# Side-chain choices for an antibody Fv against a YgdI/YgdR family lipoprotein

Target, a YgdI/YgdR family lipoprotein from Zooshikellaceae: MKQLFLVFSVAALLAGCSSPQVIKMKDGSTINTPDEVYFNEDTGFWEYEDTTGRLRTVNKDEIVTIDDL

Starting Fv: VH: QVQLVQSGAEVKKPGASVKVSCKGSGYNFANSIVHWVRQAPGQRLEWIGEIIVRYGSTKYNQKFKGRVTLTVDISASTAYMELSSLRSEDTAVYYCARQGLEGDDYDGEIWGQGTLVTVSS VL: DVVMTQSPLSLPVTPGEPASISCRSSQSLLDEYGENVVNWYLQKPGQSPQLLIYGTSNRESGVPDRFSGSGSGTDFTLKISRVEAEDVGVYYCMQRLGLPPTFGQGTKVEIK

Here is the predicted structure of the unmutated complex.
């Protein structure tokens, strides 16, 4: 069990950790983010880096849920 | 005008550290992702890591993890890359690049002028 | 790491003629949502790289429409419909699907 635990931990570190998330919108659509989504309290927008390396926004008032994948 | 200005060239010995600065102007510095990329002589571009400025969130190329640290000073509109335990193969031009926030006045990608780091005994 | 292989590595061109640069990845770059994640950069002589194309086919703001990108899976292409003298430099493809993002070797475009 210890070696299995170590293998999982090493594999996660070697692969680089990411936190993909799903944003479910009030209109029924979804946005799948490759990593963590952040809330900007000054603007009321959620912000994330998309797969092209661009920093995107979603208005909090258009969101139903944000869940881990 | 939107620009990134990097610190000047550095000459270092093996085993030392270097800290390259990247000062942004003409945009909201907090509304950005700063990437670091290097180019050794005759080699392809190599991604080092990135930092999402407002949140301090970092990702690193595993090749450099343990030797590289990315930080920001928002009040100074400056990003930093520190690389430790330098080796001769770390000799390269180091670039910072910034991607802006969707919807800002300028949300595009812009690059600094590059910083030559030479590692030699 | 994903290996990006460019062809050709050297591309002498005549102004006004088309040019085409190929990039092949060691694994599929099509994400689970059908998105391709290849960027193209130009490094003009004595300058820093500049983004031309993101997400395989989207031109960055301010990039002339003579530049276009295409491809899917493992094969990607940058085309210049009419090469101009200002287009000389080294072109790089870059994938962002895997961590770390990786670049091709570069294609040097020069006037012959």
């Amino acid at each position: 069990m210890k070696q299995l635990f170590l293998v999982f931990s090493v594999a996660a570190l070697l692969a680089g950790c990411s936190s993909p998330q799903v944003i479910k919108m009030k209109d029924g659509s979804t946005i799948n983010t490759p990593d963590e989504v952040y809330f900007n309290e000054d603007t009321g927008f959620w912000e994330y880096e998309d797969t092209t390396g661009r920093l995107r926004t979603v208005n909090k008032d258009e969101i139903v849920t944000i869940d881990d994948l | 005008q939107v620009q990134l200005v990097q610190s000047g060239a550095e000459v270092k010995k093996p085993g030392a550290s270097v800290k390259v600065s990247c000062k942004g102007s003409g945009y909201n510095f907090a509304n950005s992702i700063v990437h670091w990329v290097r180019q050794a002589p005759g080699q392809r571009l190599e991604w080092i890591g990135e930092i999402i400025v407002r949140y301090g969130s970092t990702k690193y190329n595993q090749k450099f993890k343990g030797r590289v640290t990315l930080t920001v000073d928002i009040s100074a509109s400056t990003a930093y890359m520190e690389l430790s335990s330098l080796r001769s193969e770390d000799t390269a031009v180091y670039y910072c690049a910034r991607q802006g926030l969707e919807g800002d006045d300028y949300d595009g990608e812009i690059w600094g002028q590059g910083t030559l780091v030479t590692v030699s005994s | 790491d994903v290996v990006m292989t460019q062809s050709p590595l050297s591309l002498p061109v005549t102004p006004g003629e088309p040019a085409s640069i190929s990039c092949r990845s060691s694994q599929s770059l099509l994400d689970e949502y059908g998105e391709n994640v290849v960027n193209w950069y130009l490094q003009k002589p004595g300058q820093s790289p500049q983004l031309l194309i993101y997400g395989t086919s989207n031109r960055e703001s301010g990039v002339p429409d003579r530049f276009s990108g295409s491809g899917s899976g493992t094969d990607f292409t940058l085309k210049i419909s009419r090469v101009e003298a200002e287009d000389v430099g080294v072109y790089y493809c870059m994938q962002r699907l895997g961590l770390p993002p990786t670049f091709g070797q570069g294609t040097k475009v020069e006037i012959k």

The site centred on the target stretch from Glu47 to Thr57, which offered acidic Glu47 and Glu49, hydrophobic Leu55, and basic Arg54 and Arg56. Asn32, Asp35 and Tyr38 lay nearby. Binder residues carry H: or L: for heavy or light chain, target residues have no prefix, and numbering is sequential along each chain.

All structures and outcomes here were computed, and none was tested experimentally. Each design was built on, and compared with, the best one so far, called the incumbent.

## CDR-H2 and the surface around Tyr38

H:Ser57Arg ranked higher than the start and became the incumbent. The serine had hydrogen-bonded to Tyr38. Arginine gave up that bond but stayed against the ring and formed salt bridges with Asp35 and Glu49, suggesting that a long cation suited this acidic patch.

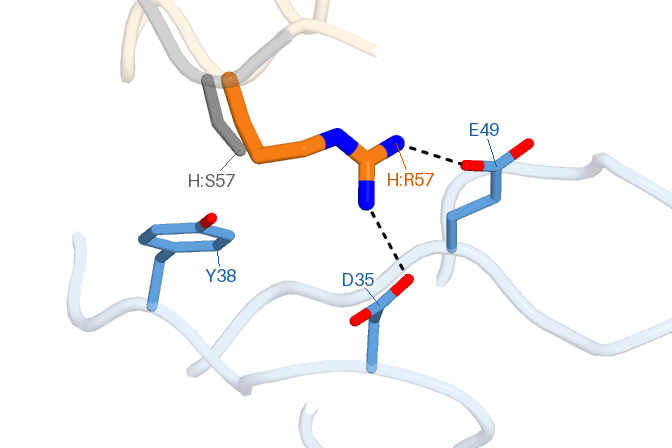
H:Ser57Arg beside Asp35, Tyr38 and Glu49, with the old side chain gray, the new one orange and target residues blue. The close-ups each come from a single predicted structure, whose polar contacts are dashed; the text goes by what most predictions agree on, which may be fewer bonds.

H:Tyr55Phe + H:Gln99Asp was predicted to be deleterious. Phenylalanine added contact with Phe39 and Asn40 but lost the hydrogen bond to Glu47, while the CDR-H3 aspartate paired with Arg54. Losing the hydroxyl, or desolvating the new charge, may have outweighed these gains.

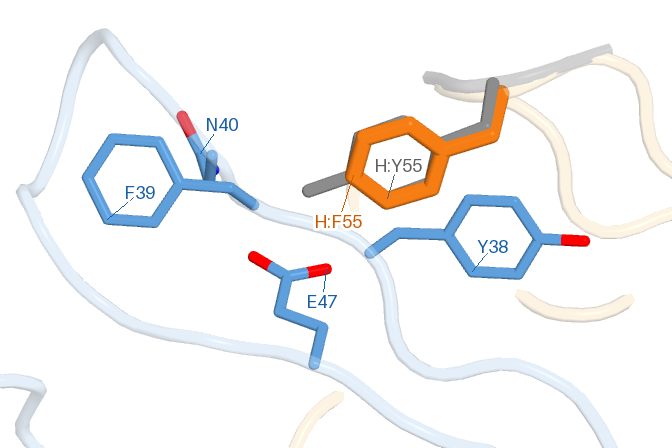
H:Tyr55Phe with Tyr38, Phe39, Asn40 and Glu47.

## CDR-H3 and the light-chain loops

With H:Gln99Tyr + L:Gly34Phe + L:Glu60Asp + L:Gly98Asp, predicted affinity was higher, and all four were carried forward. In CDR-L1, where glycine had made no lasting contact, L:Phe34 lay against Asn32, Thr33, Pro34 and Thr51. H:Tyr99 covered Gly53 as well as Arg54, L:Asp60 preserved a salt bridge to Arg54, and L:Asp98 had no stable partner. Added aromatic packing was a plausible cause, although no substitution was isolated.

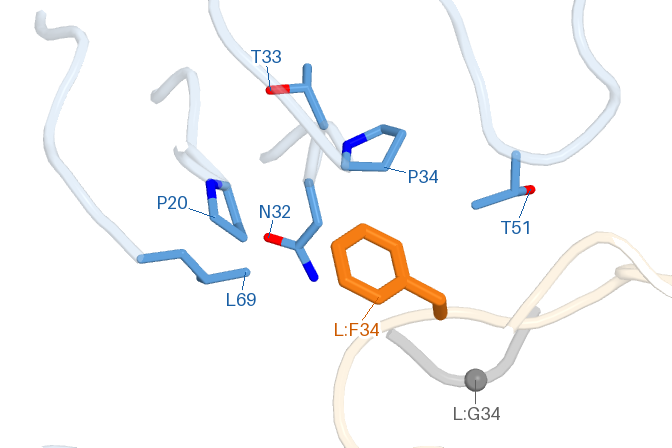
L:Gly34Phe with Asn32, Thr33, Pro34 and Thr51, the old binder overlaid on the new pose.

H:Asp107Tyr + H:Glu109Ala was predicted to be beneficial and gave the next incumbent. The aspartate had only grazed Arg54, whereas tyrosine rested against it and hydrogen-bonded to Arg56. Neither residue at H:109 engaged the target. Aromatic rings pack well against arginine, which may explain the gain, though removing two acids from CDR-H3 could also have mattered.

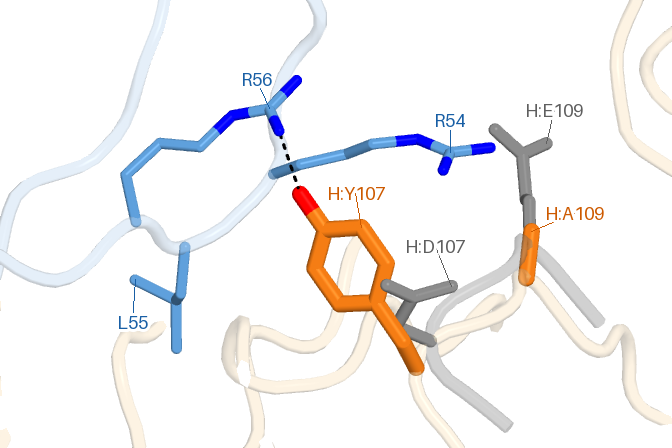
H:Asp107Tyr + H:Glu109Ala in an overlay with Arg54, Leu55 and Arg56.

L:Val37Thr was predicted to be neutral and was not kept. This CDR-L1 position went from no consistent contact to brushing Thr51, apparently too peripheral for a hydroxyl to matter. Glu49 also switched its salt bridge from H:Arg57 to H:Lys59.

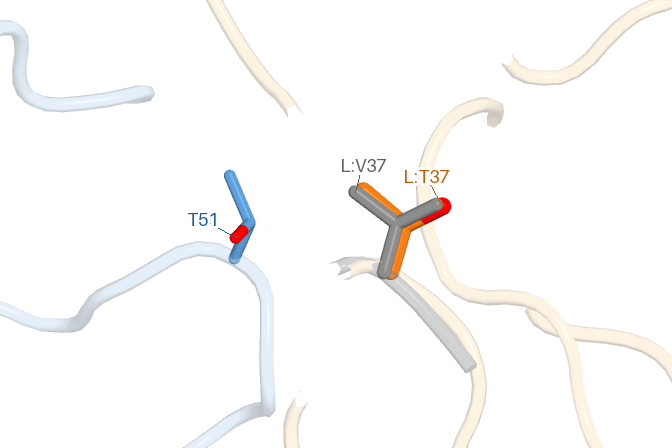
L:Val37Thr in an overlay near Thr51.

## The Glu49 to Thr57 stretch

H:Asn31Arg + H:Glu102Asp + L:Asn39Lys + L:Arg96Tyr ranked far lower. H:Arg31 paired with Glu47, H:Asp102 paired with Arg56, and L:Lys39 bonded to the Thr52 backbone. However, the pose shifted, H:102 lost its backbone hydrogen bond with Leu55, and the CDR-L3 salt bridge from L:96 to Glu49 became a hydrogen bond. The new charge pairs apparently could not compensate.

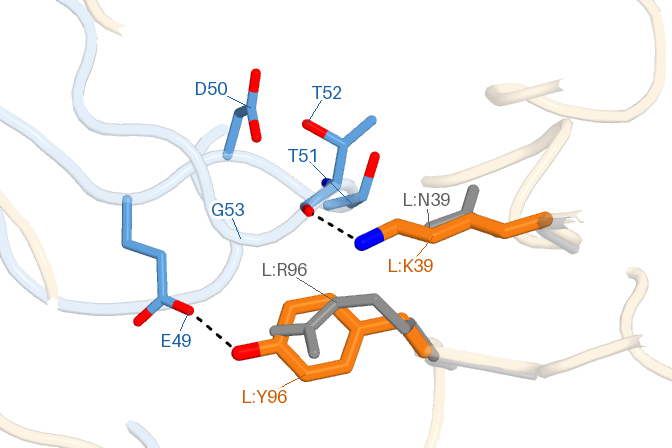
L:Arg96Tyr + L:Asn39Lys in an overlay with Glu49 through Gly53.

The predicted effect of H:Gly56Glu + H:Tyr99Arg + H:Leu101Ile + L:Leu99Ile was negative. H:Arg99 reached the Thr52 backbone but put a positive charge beside Arg54, and H:Ile101 lost the leucine's contact with Glu47. Neither H:Glu56 nor L:Ile99 held a contact, so repulsion and poorer packing were the likelier causes.

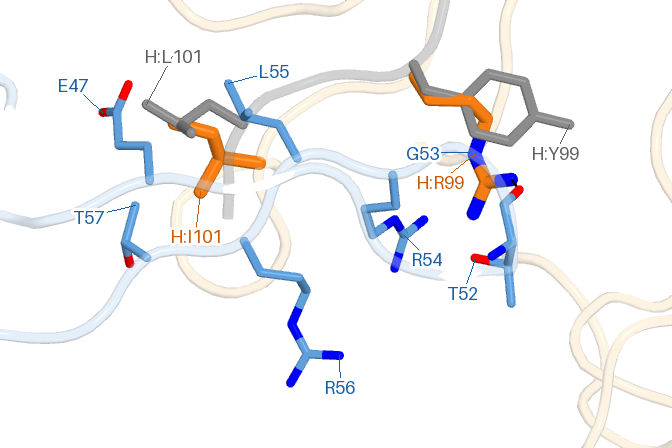
H:Tyr99Arg + H:Leu101Ile with Glu47, Arg54, Leu55 and Thr57.

H:Gly108Asp ranked about level with the incumbent, which stayed. The new CDR-H3 aspartate only skimmed Arg54 and formed no salt bridge, suggesting that mere proximity to an opposite charge was worth little.

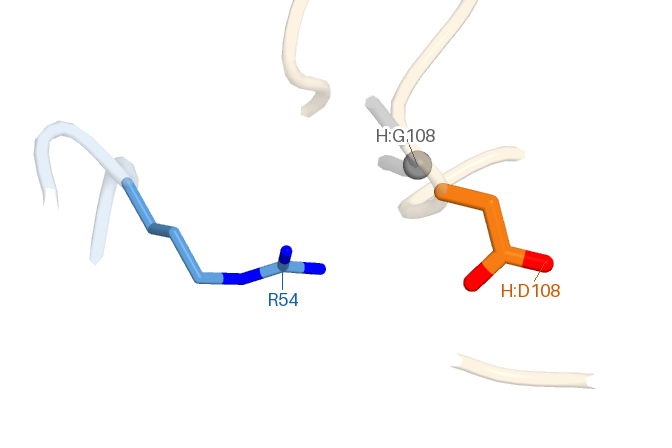
H:Gly108Asp near Arg54.

H:Arg54Glu + H:Glu102Leu was predicted to be strongly deleterious. No reliable pose emerged, so contacts could not explain the result. In the incumbent, H:Arg54 had touched Asn40, while H:Glu102 had lain against Arg56 and bonded to the Leu55 and Thr57 backbones. Both substitutions may have spoiled the local charge match.

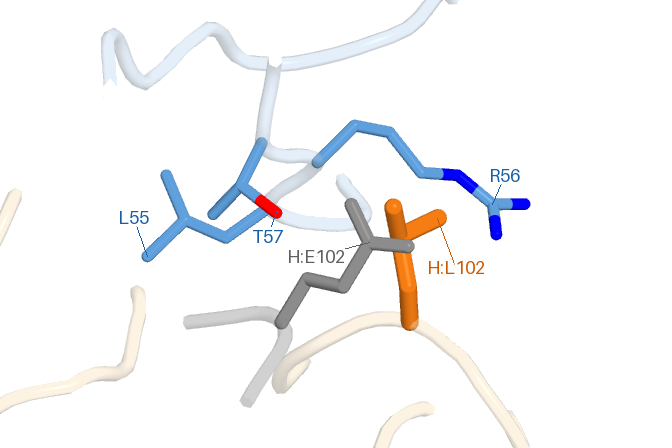
H:Glu102Leu with Leu55, Arg56 and Thr57.

For H:Gly56Asp + H:Leu101Gln + L:Arg96Tyr + L:Leu99Ile, predicted affinity was lower. Glutamine retained Leu55 but lost the packing against Glu47 and Thr57, and tyrosine again replaced a salt bridge to Glu49 with a hydrogen bond. Either loss could have contributed, while H:Asp56 and L:Ile99 found no regular partner.

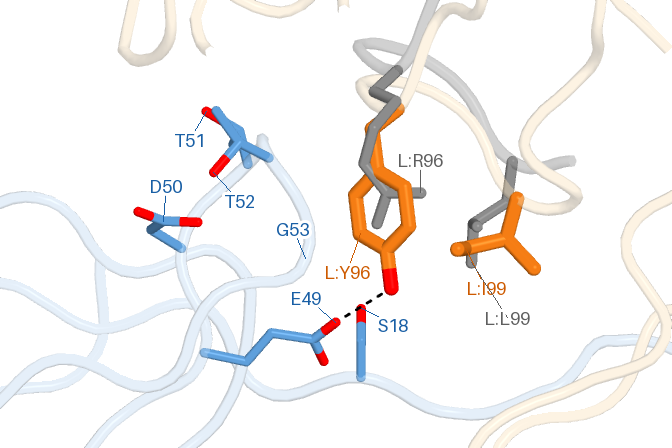
L:Arg96Tyr + L:Leu99Ile with Ser18 and Glu49 through Gly53.

## Around Glu47 and Glu49

H:Ile52Phe + H:Arg57Val + H:Glu102Asp + L:Arg96Tyr ranked lower. H:Phe52 reached beyond Leu55 to Tyr38, Glu47 and Tyr48, and H:Asp102 paired with Arg56 while keeping its backbone bonds. Removing both arginines, however, removed their salt bridges to Asp35 and Glu49, which probably cost more than the extra packing returned.

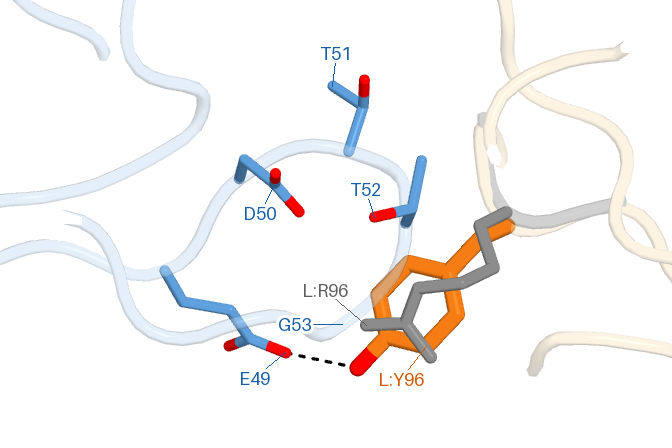
L:Arg96Tyr in an overlay with Glu49 through Gly53.

H:Arg54Ser + H:Tyr55Phe + L:Glu35Tyr + L:Asn39Phe had a strongly negative predicted effect. H:55 again lost its hydrogen bond to Glu47, although H:Ser54 supplied another, and H:Leu101 no longer touched Glu47. L:Phe39 settled against Thr52, while L:Tyr35 lost the glutamate's faint contact with Thr51. These changes did not readily explain so large a drop.

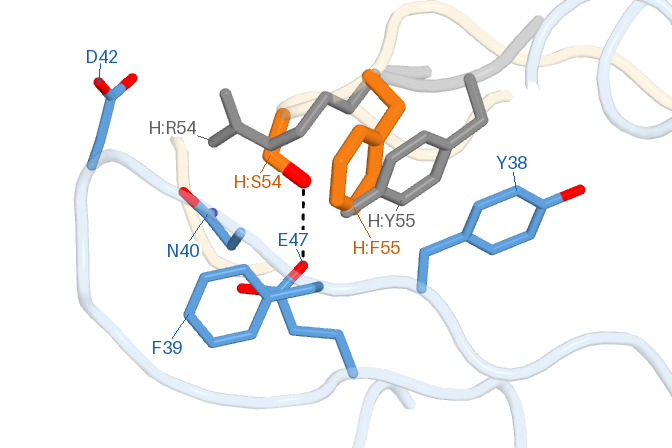
H:Tyr55Phe + H:Arg54Ser with Tyr38, Asn40, Asp42 and Glu47.

H:Ile52Trp + H:Leu101His + H:Glu102Gln + L:Arg96Asn was predicted to be deleterious. Tryptophan broadened the packing as phenylalanine had, histidine exchanged some packing for a hydrogen bond to Glu47, and glutamine preserved the contacts of H:Glu102. The short L:Asn96 held only Thr51, losing Glu49, Thr52 and Gly53, which was a plausible source of the penalty.

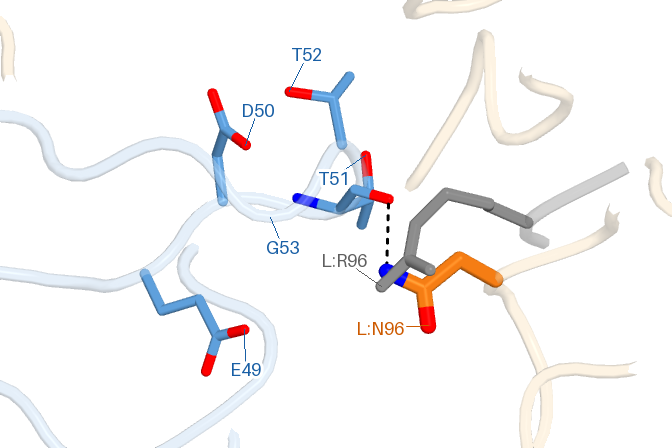
L:Arg96Asn with Glu49 through Gly53.

## CDR-L1 and the Asn32 edge

Predicted affinity for H:Gly100Met + H:Ala109Gln + L:Tyr33Leu + L:Phe34Ser was much lower. The heavy-chain substitutions changed no contacts of note. L:Leu33 still touched Asn32 but lost its backbone hydrogen bond there and its contact with Leu69, while serine surrendered the whole patch that L:Phe34 had covered. This pointed to the aromatic pair, though replacing H:Gly100 might also have strained CDR-H3.

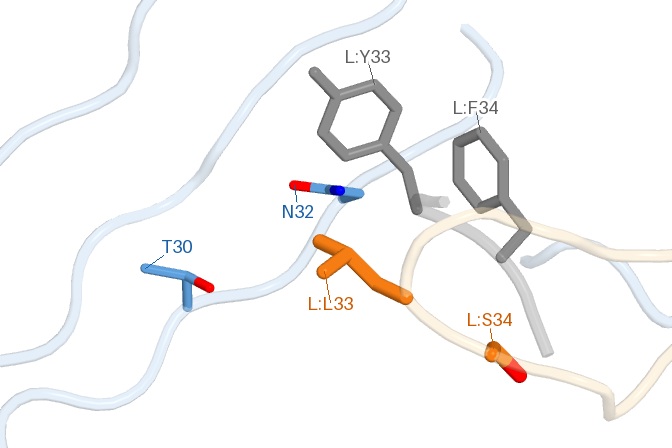
L:Phe34Ser + L:Tyr33Leu in an overlay with Thr30 and Asn32.

## Asp35, Glu49 and the Arg54 flank

H:Arg57Val + H:Thr58Ala + H:Tyr99Glu + L:Arg96Gln ranked far lower. Its pose was too uncertain to interpret. H:Thr58 had been marginal, but the design removed both arginines facing Glu49 and the ring covering Gly53 and Arg54, perhaps too many anchors at once.

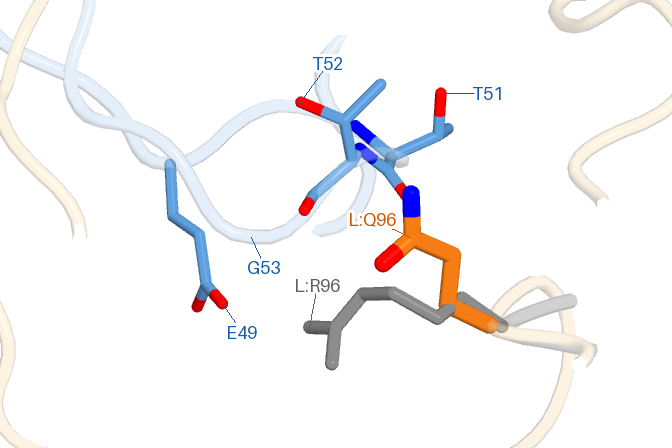
L:Arg96Gln with Glu49, Thr51, Thr52 and Gly53, overlaid on the incumbent's pose.

H:Asn31Leu + H:Ile33Ala + H:Ile52Leu + H:Tyr99Arg was predicted to be highly deleterious. In CDR-H1, alanine scarcely reached Glu49 and Leu55, where isoleucine had packed, and H:Leu31 made only glancing contacts. H:Leu52 left Leu55 for Tyr38 and Glu49, and H:Arg99 again sat beside Arg54. Uncovering Leu55 and adding repulsion probably both hurt.

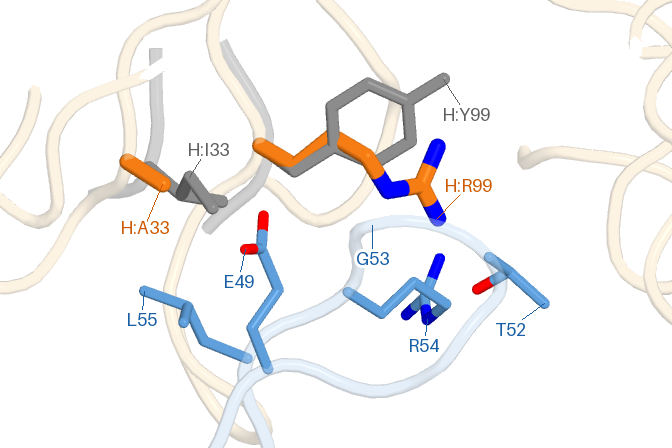
H:Tyr99Arg + H:Ile33Ala with Glu49, Gly53, Arg54 and Leu55.

The predicted effect of H:Arg57Tyr + L:Tyr33Phe was strongly negative. L:Phe33 reproduced the tyrosine's contacts, whereas H:Tyr57 stayed against Tyr38 but lost the salt bridges to Asp35 and Glu49. H:Tyr55 also stopped packing against Glu47. The missing charge was the likelier cause, although the substitutions were not separated.

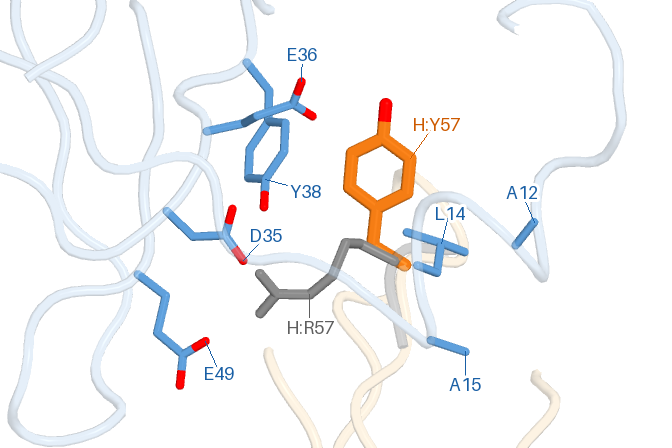
H:Arg57Tyr with Asp35, Glu36, Tyr38 and Glu49.

## The whole interface

The best design combined H:Ser57Arg + H:Gln99Tyr + H:Asp107Tyr + H:Glu109Ala + L:Gly34Phe + L:Glu60Asp + L:Gly98Asp. It ranked far higher than the start, and its interface was predicted with confidence.

Its sequence: VH: QVQLVQSGAEVKKPGASVKVSCKGSGYNFANSIVHWVRQAPGQRLEWIGEIIVRYGRTKYNQKFKGRVTLTVDISASTAYMELSSLRSEDTAVYYCARYGLEGDDYYGAIWGQGTLVTVSS VL: DVVMTQSPLSLPVTPGEPASISCRSSQSLLDEYFENVVNWYLQKPGQSPQLLIYGTSNRDSGVPDRFSGSGSGTDFTLKISRVEAEDVGVYYCMQRLDLPPTFGQGTKVEIK

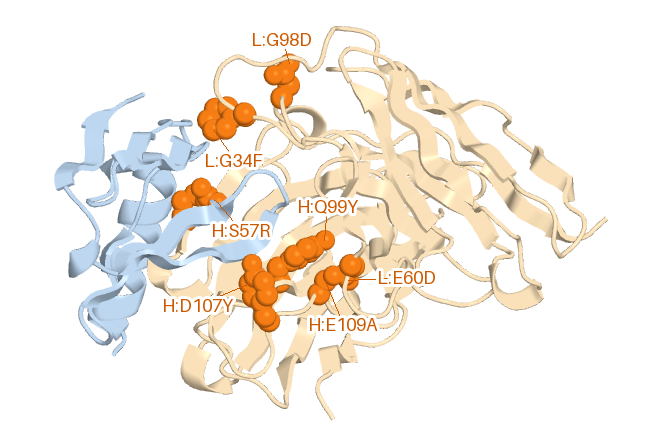
The final complex, with the target pale blue, the binder pale orange and side chains that differ from the start as orange spheres.

The predictions favored long cations facing Asp35 and Glu49. H:Arg57 was the only gain shown by a single substitution, and every design replacing L:Arg96 ranked lower, though always alongside other changes. Around Arg54 and Arg56, they favored tyrosines at H:99 and H:107, an acid at L:60, and H:Glu102 bonded along the target backbone. Leu55 was best covered by aliphatic H:Ile33, H:Ile52 and H:Leu101, Glu47 by hydrogen-bonding H:Tyr55, and the Asn32 edge by aromatics at L:33 and L:34.

On this largely combined evidence, the predictions argued against removing the arginines facing Glu49, placing a cation at H:99, or shrinking H:Ile33 or L:Phe34. Polar additions at the fringe brought no predicted benefit, and new contacts generally did not rescue designs that gave up these anchors.